Q: The target is Plasmid stabilization protein: MKYRLVYTHRAIRDIDALELKVKQRIGKTLLRYESDPLKYAEPLKQSELGSYRFRIGDYRVIFDLEGVQIVVLRVGHRREIYKR

The starting nanobody is: EVQLVESGGRLVRTGGSLRLSCAASGSFSSFGRIGWFRQAPGKEREVVALIDLVFDYTWHADFVKGRFTISRDNAKNTVYLQMNSLKPEDTAVYYCAAQYIGSTYWYWGQGTQVTVSS

A model of the two together, with the target as the first chain:
């Protein structure tokens, strides 16, 4: 694997609030995306949350790329994650 | 600093079964991932199976699917690898490895030798 997922403390809190089925779906999908994140990433323009997102069903994973690290910043439902 | 101690590696016949254990000195609540790697002589270390403790998701490499199963016992801070239908190609040193949450650094055990005879 060329890239590695890493998590901020805020991202961990976001993930801990998710229902188990949702956690597992996101984790399964992120493991697949980890090998080629730019293939699945959408750039975020002018967002305070981060530089990129993954879409996983109704959920979003906000991240930055730092070298080979996929730095997960936020995880949440599409209706909630962009709110302050 | 976590210490990882593998046990259970031995000589077994082709088609046999074996369970490896890895005792961790720290709580699993501190880890992001834990699991098993292996290294055969003259080959690079390769991932066998992992538990993603952040997402509670279990992954197995394709070359062991249906034969090996990773599991854990949180009360004992122990991860297991149940190895069934063993083949000579499974002969390797098996390493337990863990990453702390927020780190890409792997901590490694000393390894346990598994040898599968014809």

A: Every structure and binding outcome here is a computed prediction, not a measurement.

Q: Does Tyr57Ser, in the binder's CDR2 loop, leave binding unchanged?

A: No, predicted binding goes down. Neither version can be placed reliably on the target, so contacts cannot explain why. The starting design remains the baseline, the best design so far.

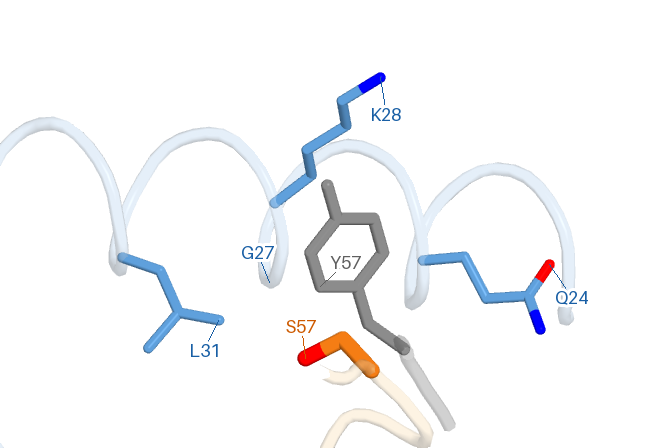
Tyr57Ser, with the old side chain in gray, the new one in orange, and target Gln24, Gly27, Lys28 and Leu31 in blue. Dashes in these pictures mark polar contacts in a single prediction; some don't hold up in repeat predictions, and the text doesn't count them.

Q: If Phe55Gln went into the same loop, would the complex be more or less stable?

A: Less stable, by prediction. The binding geometry is again uncertain before and after, and the baseline stays.

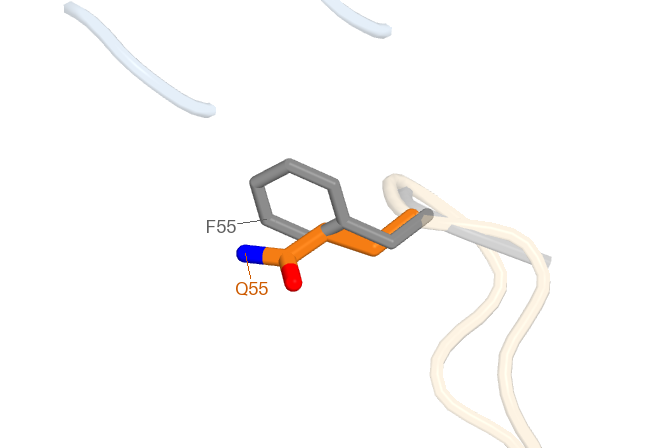
Phe55Gln, with the old binder laid onto the new pose and no target residue close enough to draw.

Q: Does Tyr57Phe represent an improvement in binding?

A: Yes, a large predicted improvement, and it becomes the baseline. The binder now has a well-defined position, with Phe57 against Gln24, Gly27, Lys28 and Leu31 on a target helix. The edit removes only a hydroxyl, which suggests that this patch suits a plain hydrophobic ring better than one with a polar tip.

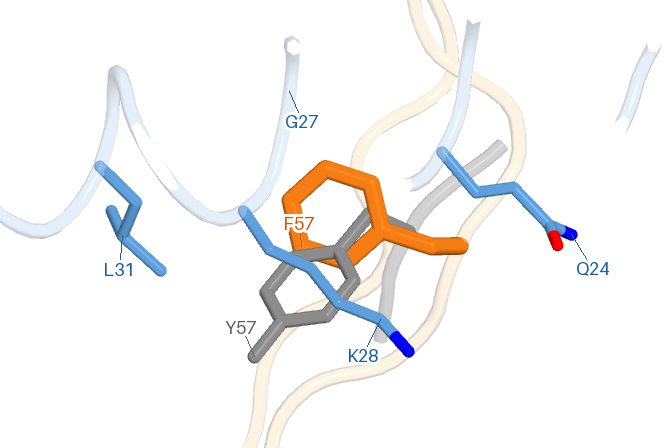
Tyr57Phe beside target Gln24, Gly27, Lys28 and Leu31.

Q: With Phe57 in place, does Phe55Gln leave binding unchanged?

A: No, predicted binding falls sharply. In the baseline, Phe55 sits among target Tyr7, Ile15, Lys23, Ile26, Gly27 and Leu30, a largely hydrophobic pocket. With glutamine, the binder's placement becomes uncertain, plausibly because a polar amide cannot anchor it there. Phe55 stays.

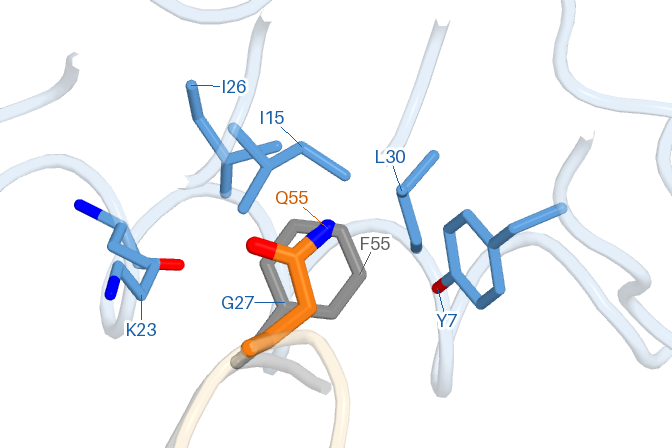
Phe55Gln among target Tyr7, Ile15, Ile26 and Leu30.

Q: Would Phe55Asn make the complex more or less stable?

A: Far less stable in the model, so it is dropped. The ring's pocket contacts again give way to an unsettled geometry. Asparagine is polar and shorter than glutamine, and probably cannot fill the space.

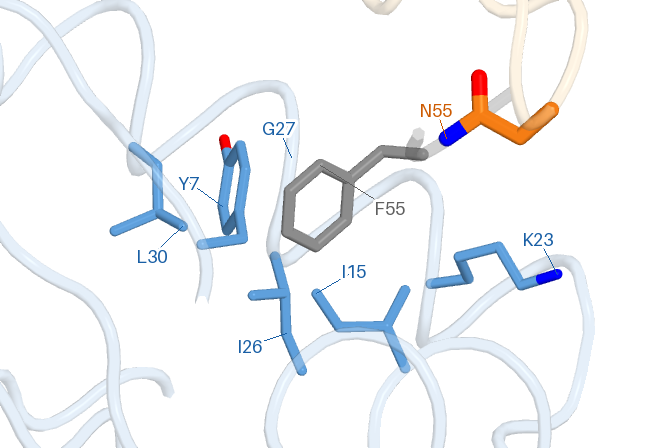
Phe55Asn laid onto the earlier design's pose, near target Tyr7, Ile15, Ile26 and Leu30.

Q: Is Gly102Ser, in CDR3, an improvement?

A: Yes, predicted binding improves, and the edit is kept. Glycine grazes target Val6 and Tyr7 on a strand, while serine grazes only Val6. However, the binder's neighboring Ile101 gains packing against Tyr7, so the benefit may be indirect, with the less flexible serine shaping the loop.

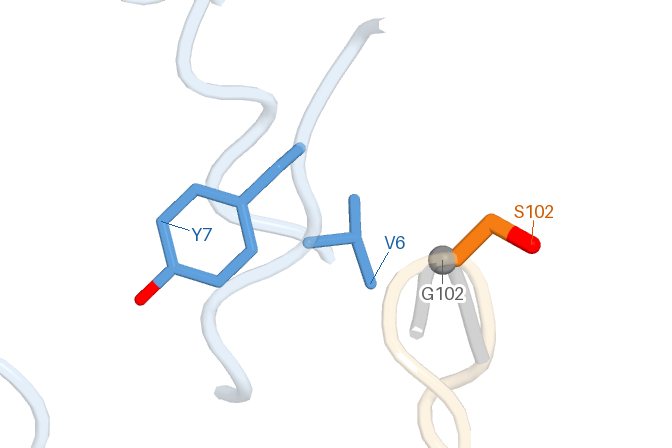
Gly102Ser beside target Val6 and Tyr7.

Q: Does Ser103Gly, next along the loop, leave binding unchanged?

A: Yes, predicted binding is about the same. Either residue only brushes target Val6, so the serine side chain seems to contribute little. The baseline keeps Ser103.

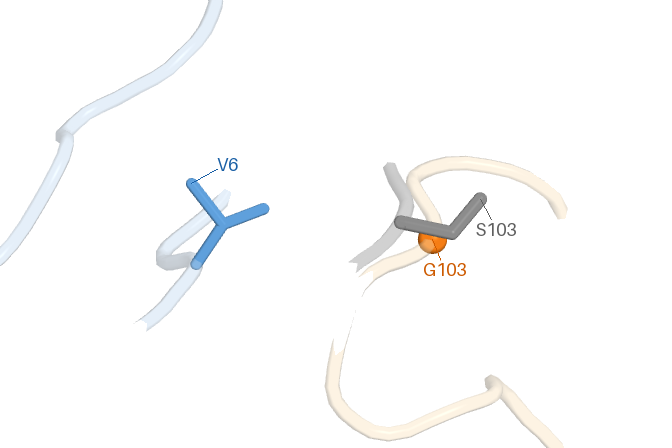
Ser103Gly near target Val6.

Q: If Ile101Pro went into CDR3, would the complex be more or less stable?

A: More stable, by prediction, and this is the new baseline. Proline retains the backbone-to-backbone hydrogen bond with target Tyr7 but gives up isoleucine's packing against Tyr7 and Ile12. The contacts alone do not explain the gain. Proline restricts the backbone and may hold the loop in its binding shape.

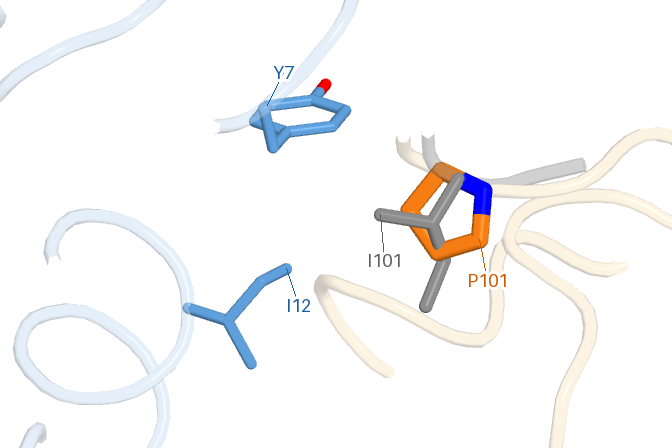
Ile101Pro beside target Tyr7 and Ile12.

Q: Does Phe55Val improve binding?

A: No, it is a large predicted regression and is discarded. Valine still meets target Tyr7, Ile15 and Gly27 but no longer reaches Lys23, Ile26 or Leu30. Binder Val54, Phe57 and Trp59 also lose contacts, and new hydrogen bonds from binder Asp52 and Asp56 do not compensate. Hydrophobicity without enough bulk appears insufficient.

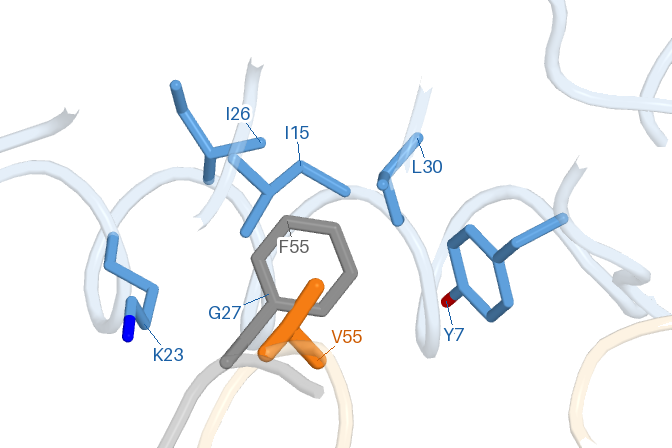
Phe55Val among target Tyr7, Ile15, Lys23, Ile26, Gly27 and Leu30.

Q: Is binding unchanged by Phe57Glu?

A: No, predicted binding drops steeply, so Phe57 stays. Glutamate only skims target Gln24, Gly27, Lys28 and Leu31, where the ring rests closely, and binder Trp59 loses Leu31. Binder Asp56 also loses its contact with target Leu20 and its backbone hydrogen bond to Gln24. A negative charge seems a poor substitute for the ring, even near Lys28.

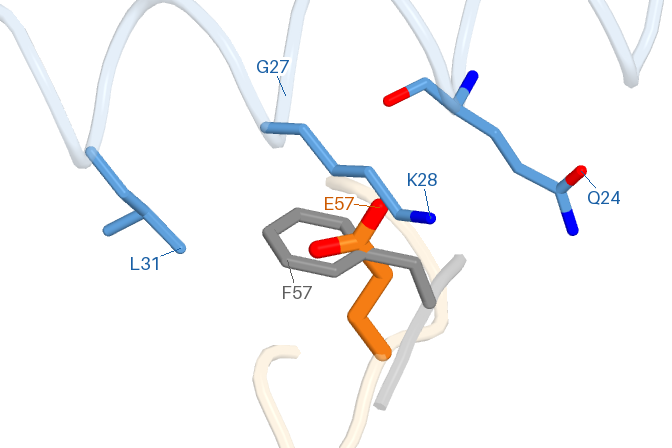
Phe57Glu beside target Gln24, Gly27, Lys28 and Leu31.

Q: Would the complex be more or less stable with Arg33Ile, in CDR1?

A: Less stable in the prediction, and the baseline holds. Arg33 forms a salt bridge with target Glu34, whereas the short, uncharged isoleucine finds no lasting contact. Binder Phe57 also slips off target Gln24. Losing the charge pair is the likely cost.

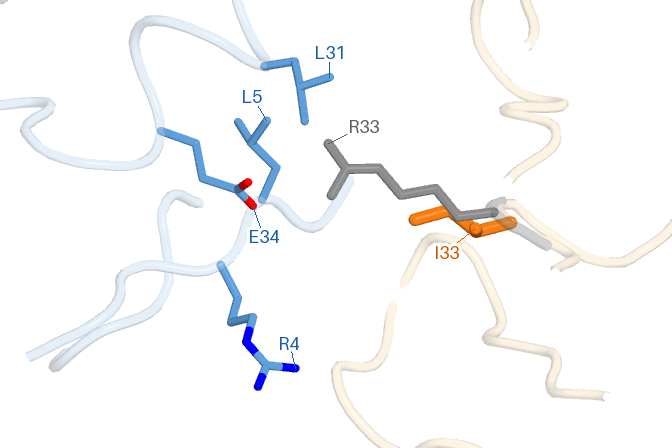
Arg33Ile with target Arg4, Leu5, Leu31 and Glu34.

Q: Does Ser103Trp represent an improvement?

A: No, predicted binding is neither better nor worse, and Ser103 remains. Despite its bulk, tryptophan makes the same glancing contact with target Val6. Together with the glycine trial, this suggests a tolerant position at the edge of the interface.

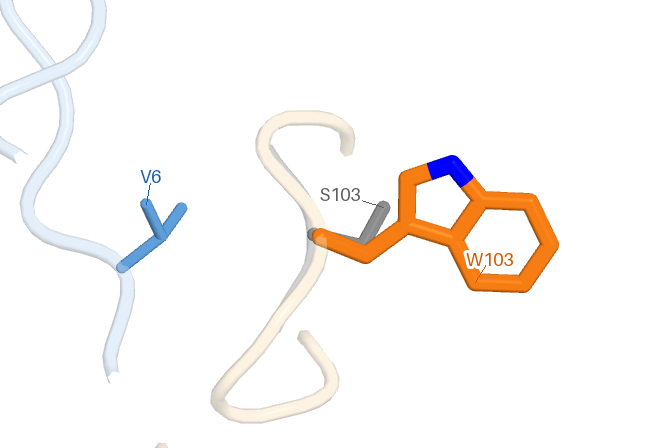
Ser103Trp near target Val6.

Q: Does Phe55Ser leave binding as it is?

A: No, computed binding is far weaker, and the edit is dropped. Of the target residues surrounding the ring, serine keeps only Lys23, and binder Val54 loses target Ile12. A small polar side chain presumably leaves the pocket mostly empty.

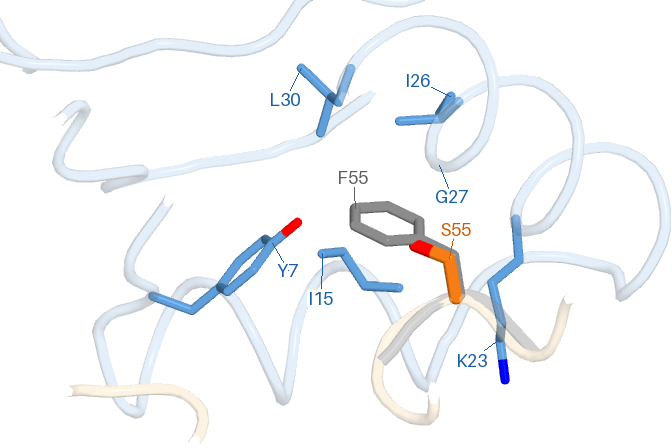
Phe55Ser among target Tyr7, Ile15, Lys23, Ile26 and Leu30.

Q: If Phe55Trp went in, would the complex be more or less stable?

A: Less stable, though the predicted loss is smaller than with valine or serine. Tryptophan keeps all of phenylalanine's partners, reaches target Val75 and hydrogen-bonds to Tyr7, while binder Phe57 loses target Gln24. The larger ring may crowd the site and shift the loop, so added contacts need not mean a better fit. Phe55 stays.

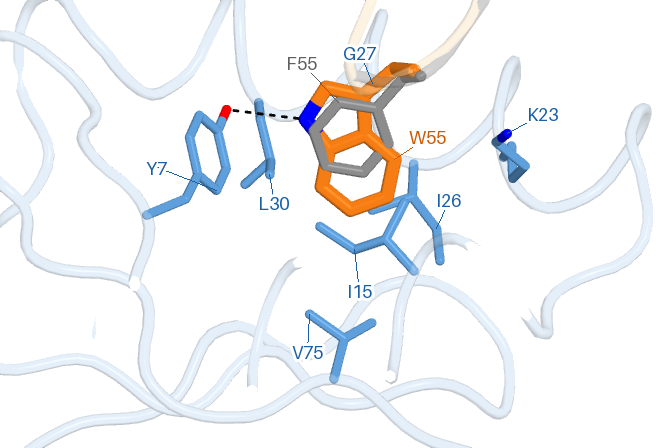
Phe55Trp among target Tyr7, Ile15, Ile26, Leu30 and Val75.

Q: Is Phe57Gln an improvement?

A: No, it is a large predicted regression and is not kept. Glutamine holds on to target Gly27 but loses the ring's packing with Gln24, Lys28 and Leu31. Binder Trp59 again comes away from Leu31. Since glutamine is neutral, charge is probably not glutamate's only problem.

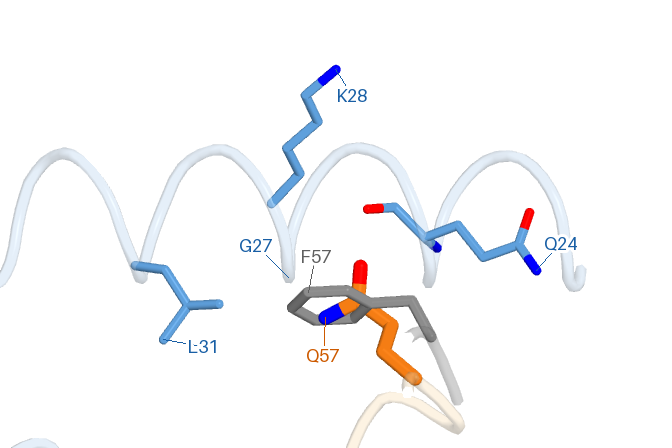
Phe57Gln beside target Gln24, Gly27, Lys28 and Leu31.

Q: Does Asp56Leu, in CDR2, leave binding unchanged?

A: Yes, roughly unchanged in the model, so the baseline keeps Asp56. Both residues lean on target Leu20 and hydrogen-bond to Gln24 through their backbone. Leucine adds contact with target Lys23, while binder Phe57 loses Gln24. The backbone bond may matter more here than the side chain.

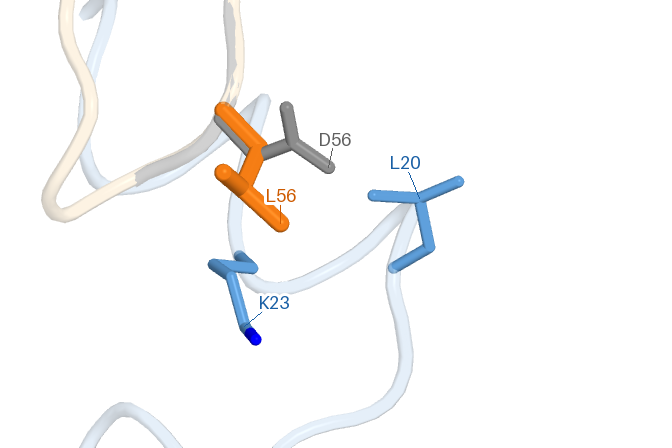
Asp56Leu beside target Leu20 and Lys23.

Q: Would Phe57Asn make the complex more or less stable?

A: Less stable, by prediction, and it is set aside. Asparagine still lies against target Gln24 and Lys28 but loses Gly27 and Leu31, and binder Trp59 loses Leu31 too. A new hydrogen bond to the backbone of Gln24 may explain why it costs less than glutamine or glutamate.

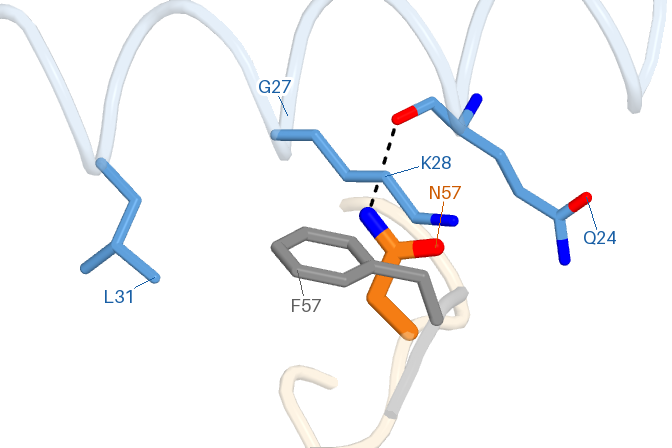
Phe57Asn beside target Gln24, Gly27, Lys28 and Leu31.

Q: Does Thr104Pro, in CDR3, improve binding?

A: Yes, it is a predicted improvement and joins the baseline. Proline preserves threonine's contacts with target Arg4 and Gln69, adds packing against Val6 and gains a backbone hydrogen bond to Arg4. Its ring may set the loop in a shape that fits the target's strands.

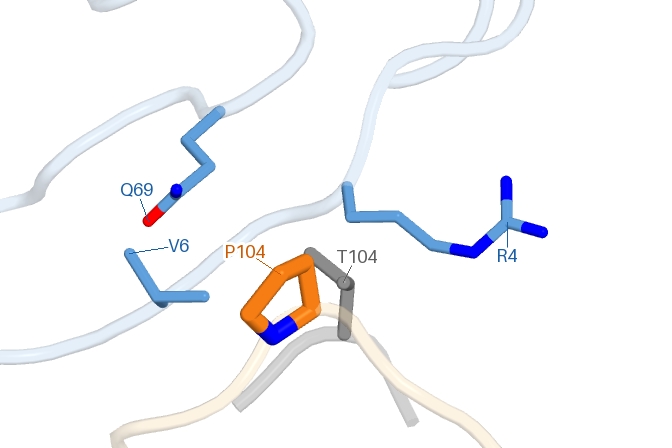
Thr104Pro beside target Arg4, Val6 and Gln69.

Q: Which design ranks highest overall?

A: The one carrying Tyr57Phe, Ile101Pro, Gly102Ser and Thr104Pro, which is predicted to bind far better than the start. Its sequence is: EVQLVESGGRLVRTGGSLRLSCAASGSFSSFGRIGWFRQAPGKEREVVALIDLVFDFTWHADFVKGRFTISRDNAKNTVYLQMNSLKPEDTAVYYCAAQYPSSPYWYWGQGTQVTVSS

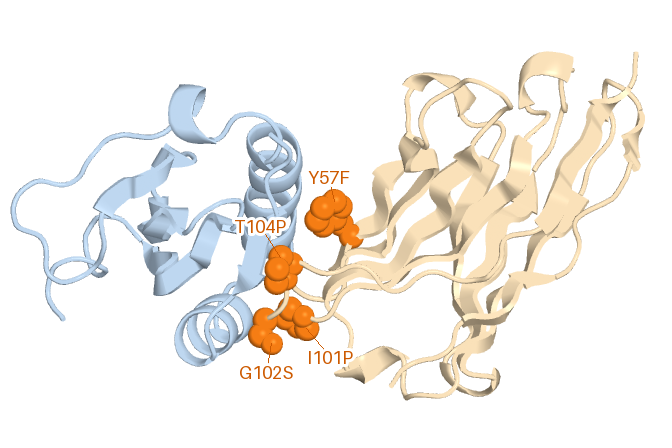
The whole final complex, with the target pale blue, the binder pale orange and side chains that differ from the start as orange spheres.

Q: What does this target want from a binder?

A: The predictions favor phenylalanine at binder positions 55 and 57. Phe55 fills the pocket lined by target Tyr7, Ile15, Ile26 and Leu30, while Phe57 covers the helix from Gln24 to Leu31, with binder Leu50 and Trp59 also against Leu31. They also favor binder Arg33 paired with target Glu34. In CDR3, they prefer prolines at 101 and 104, with backbone hydrogen bonds to target Tyr7 and Arg4, and serine over glycine at 102.

Binder positions 56 and 103 tolerate the edits tried. The changes to avoid, by these predictions, are smaller or polar side chains at 55 or 57, tyrosine at 57, the bulkier tryptophan at 55 and loss of the salt bridge at 33.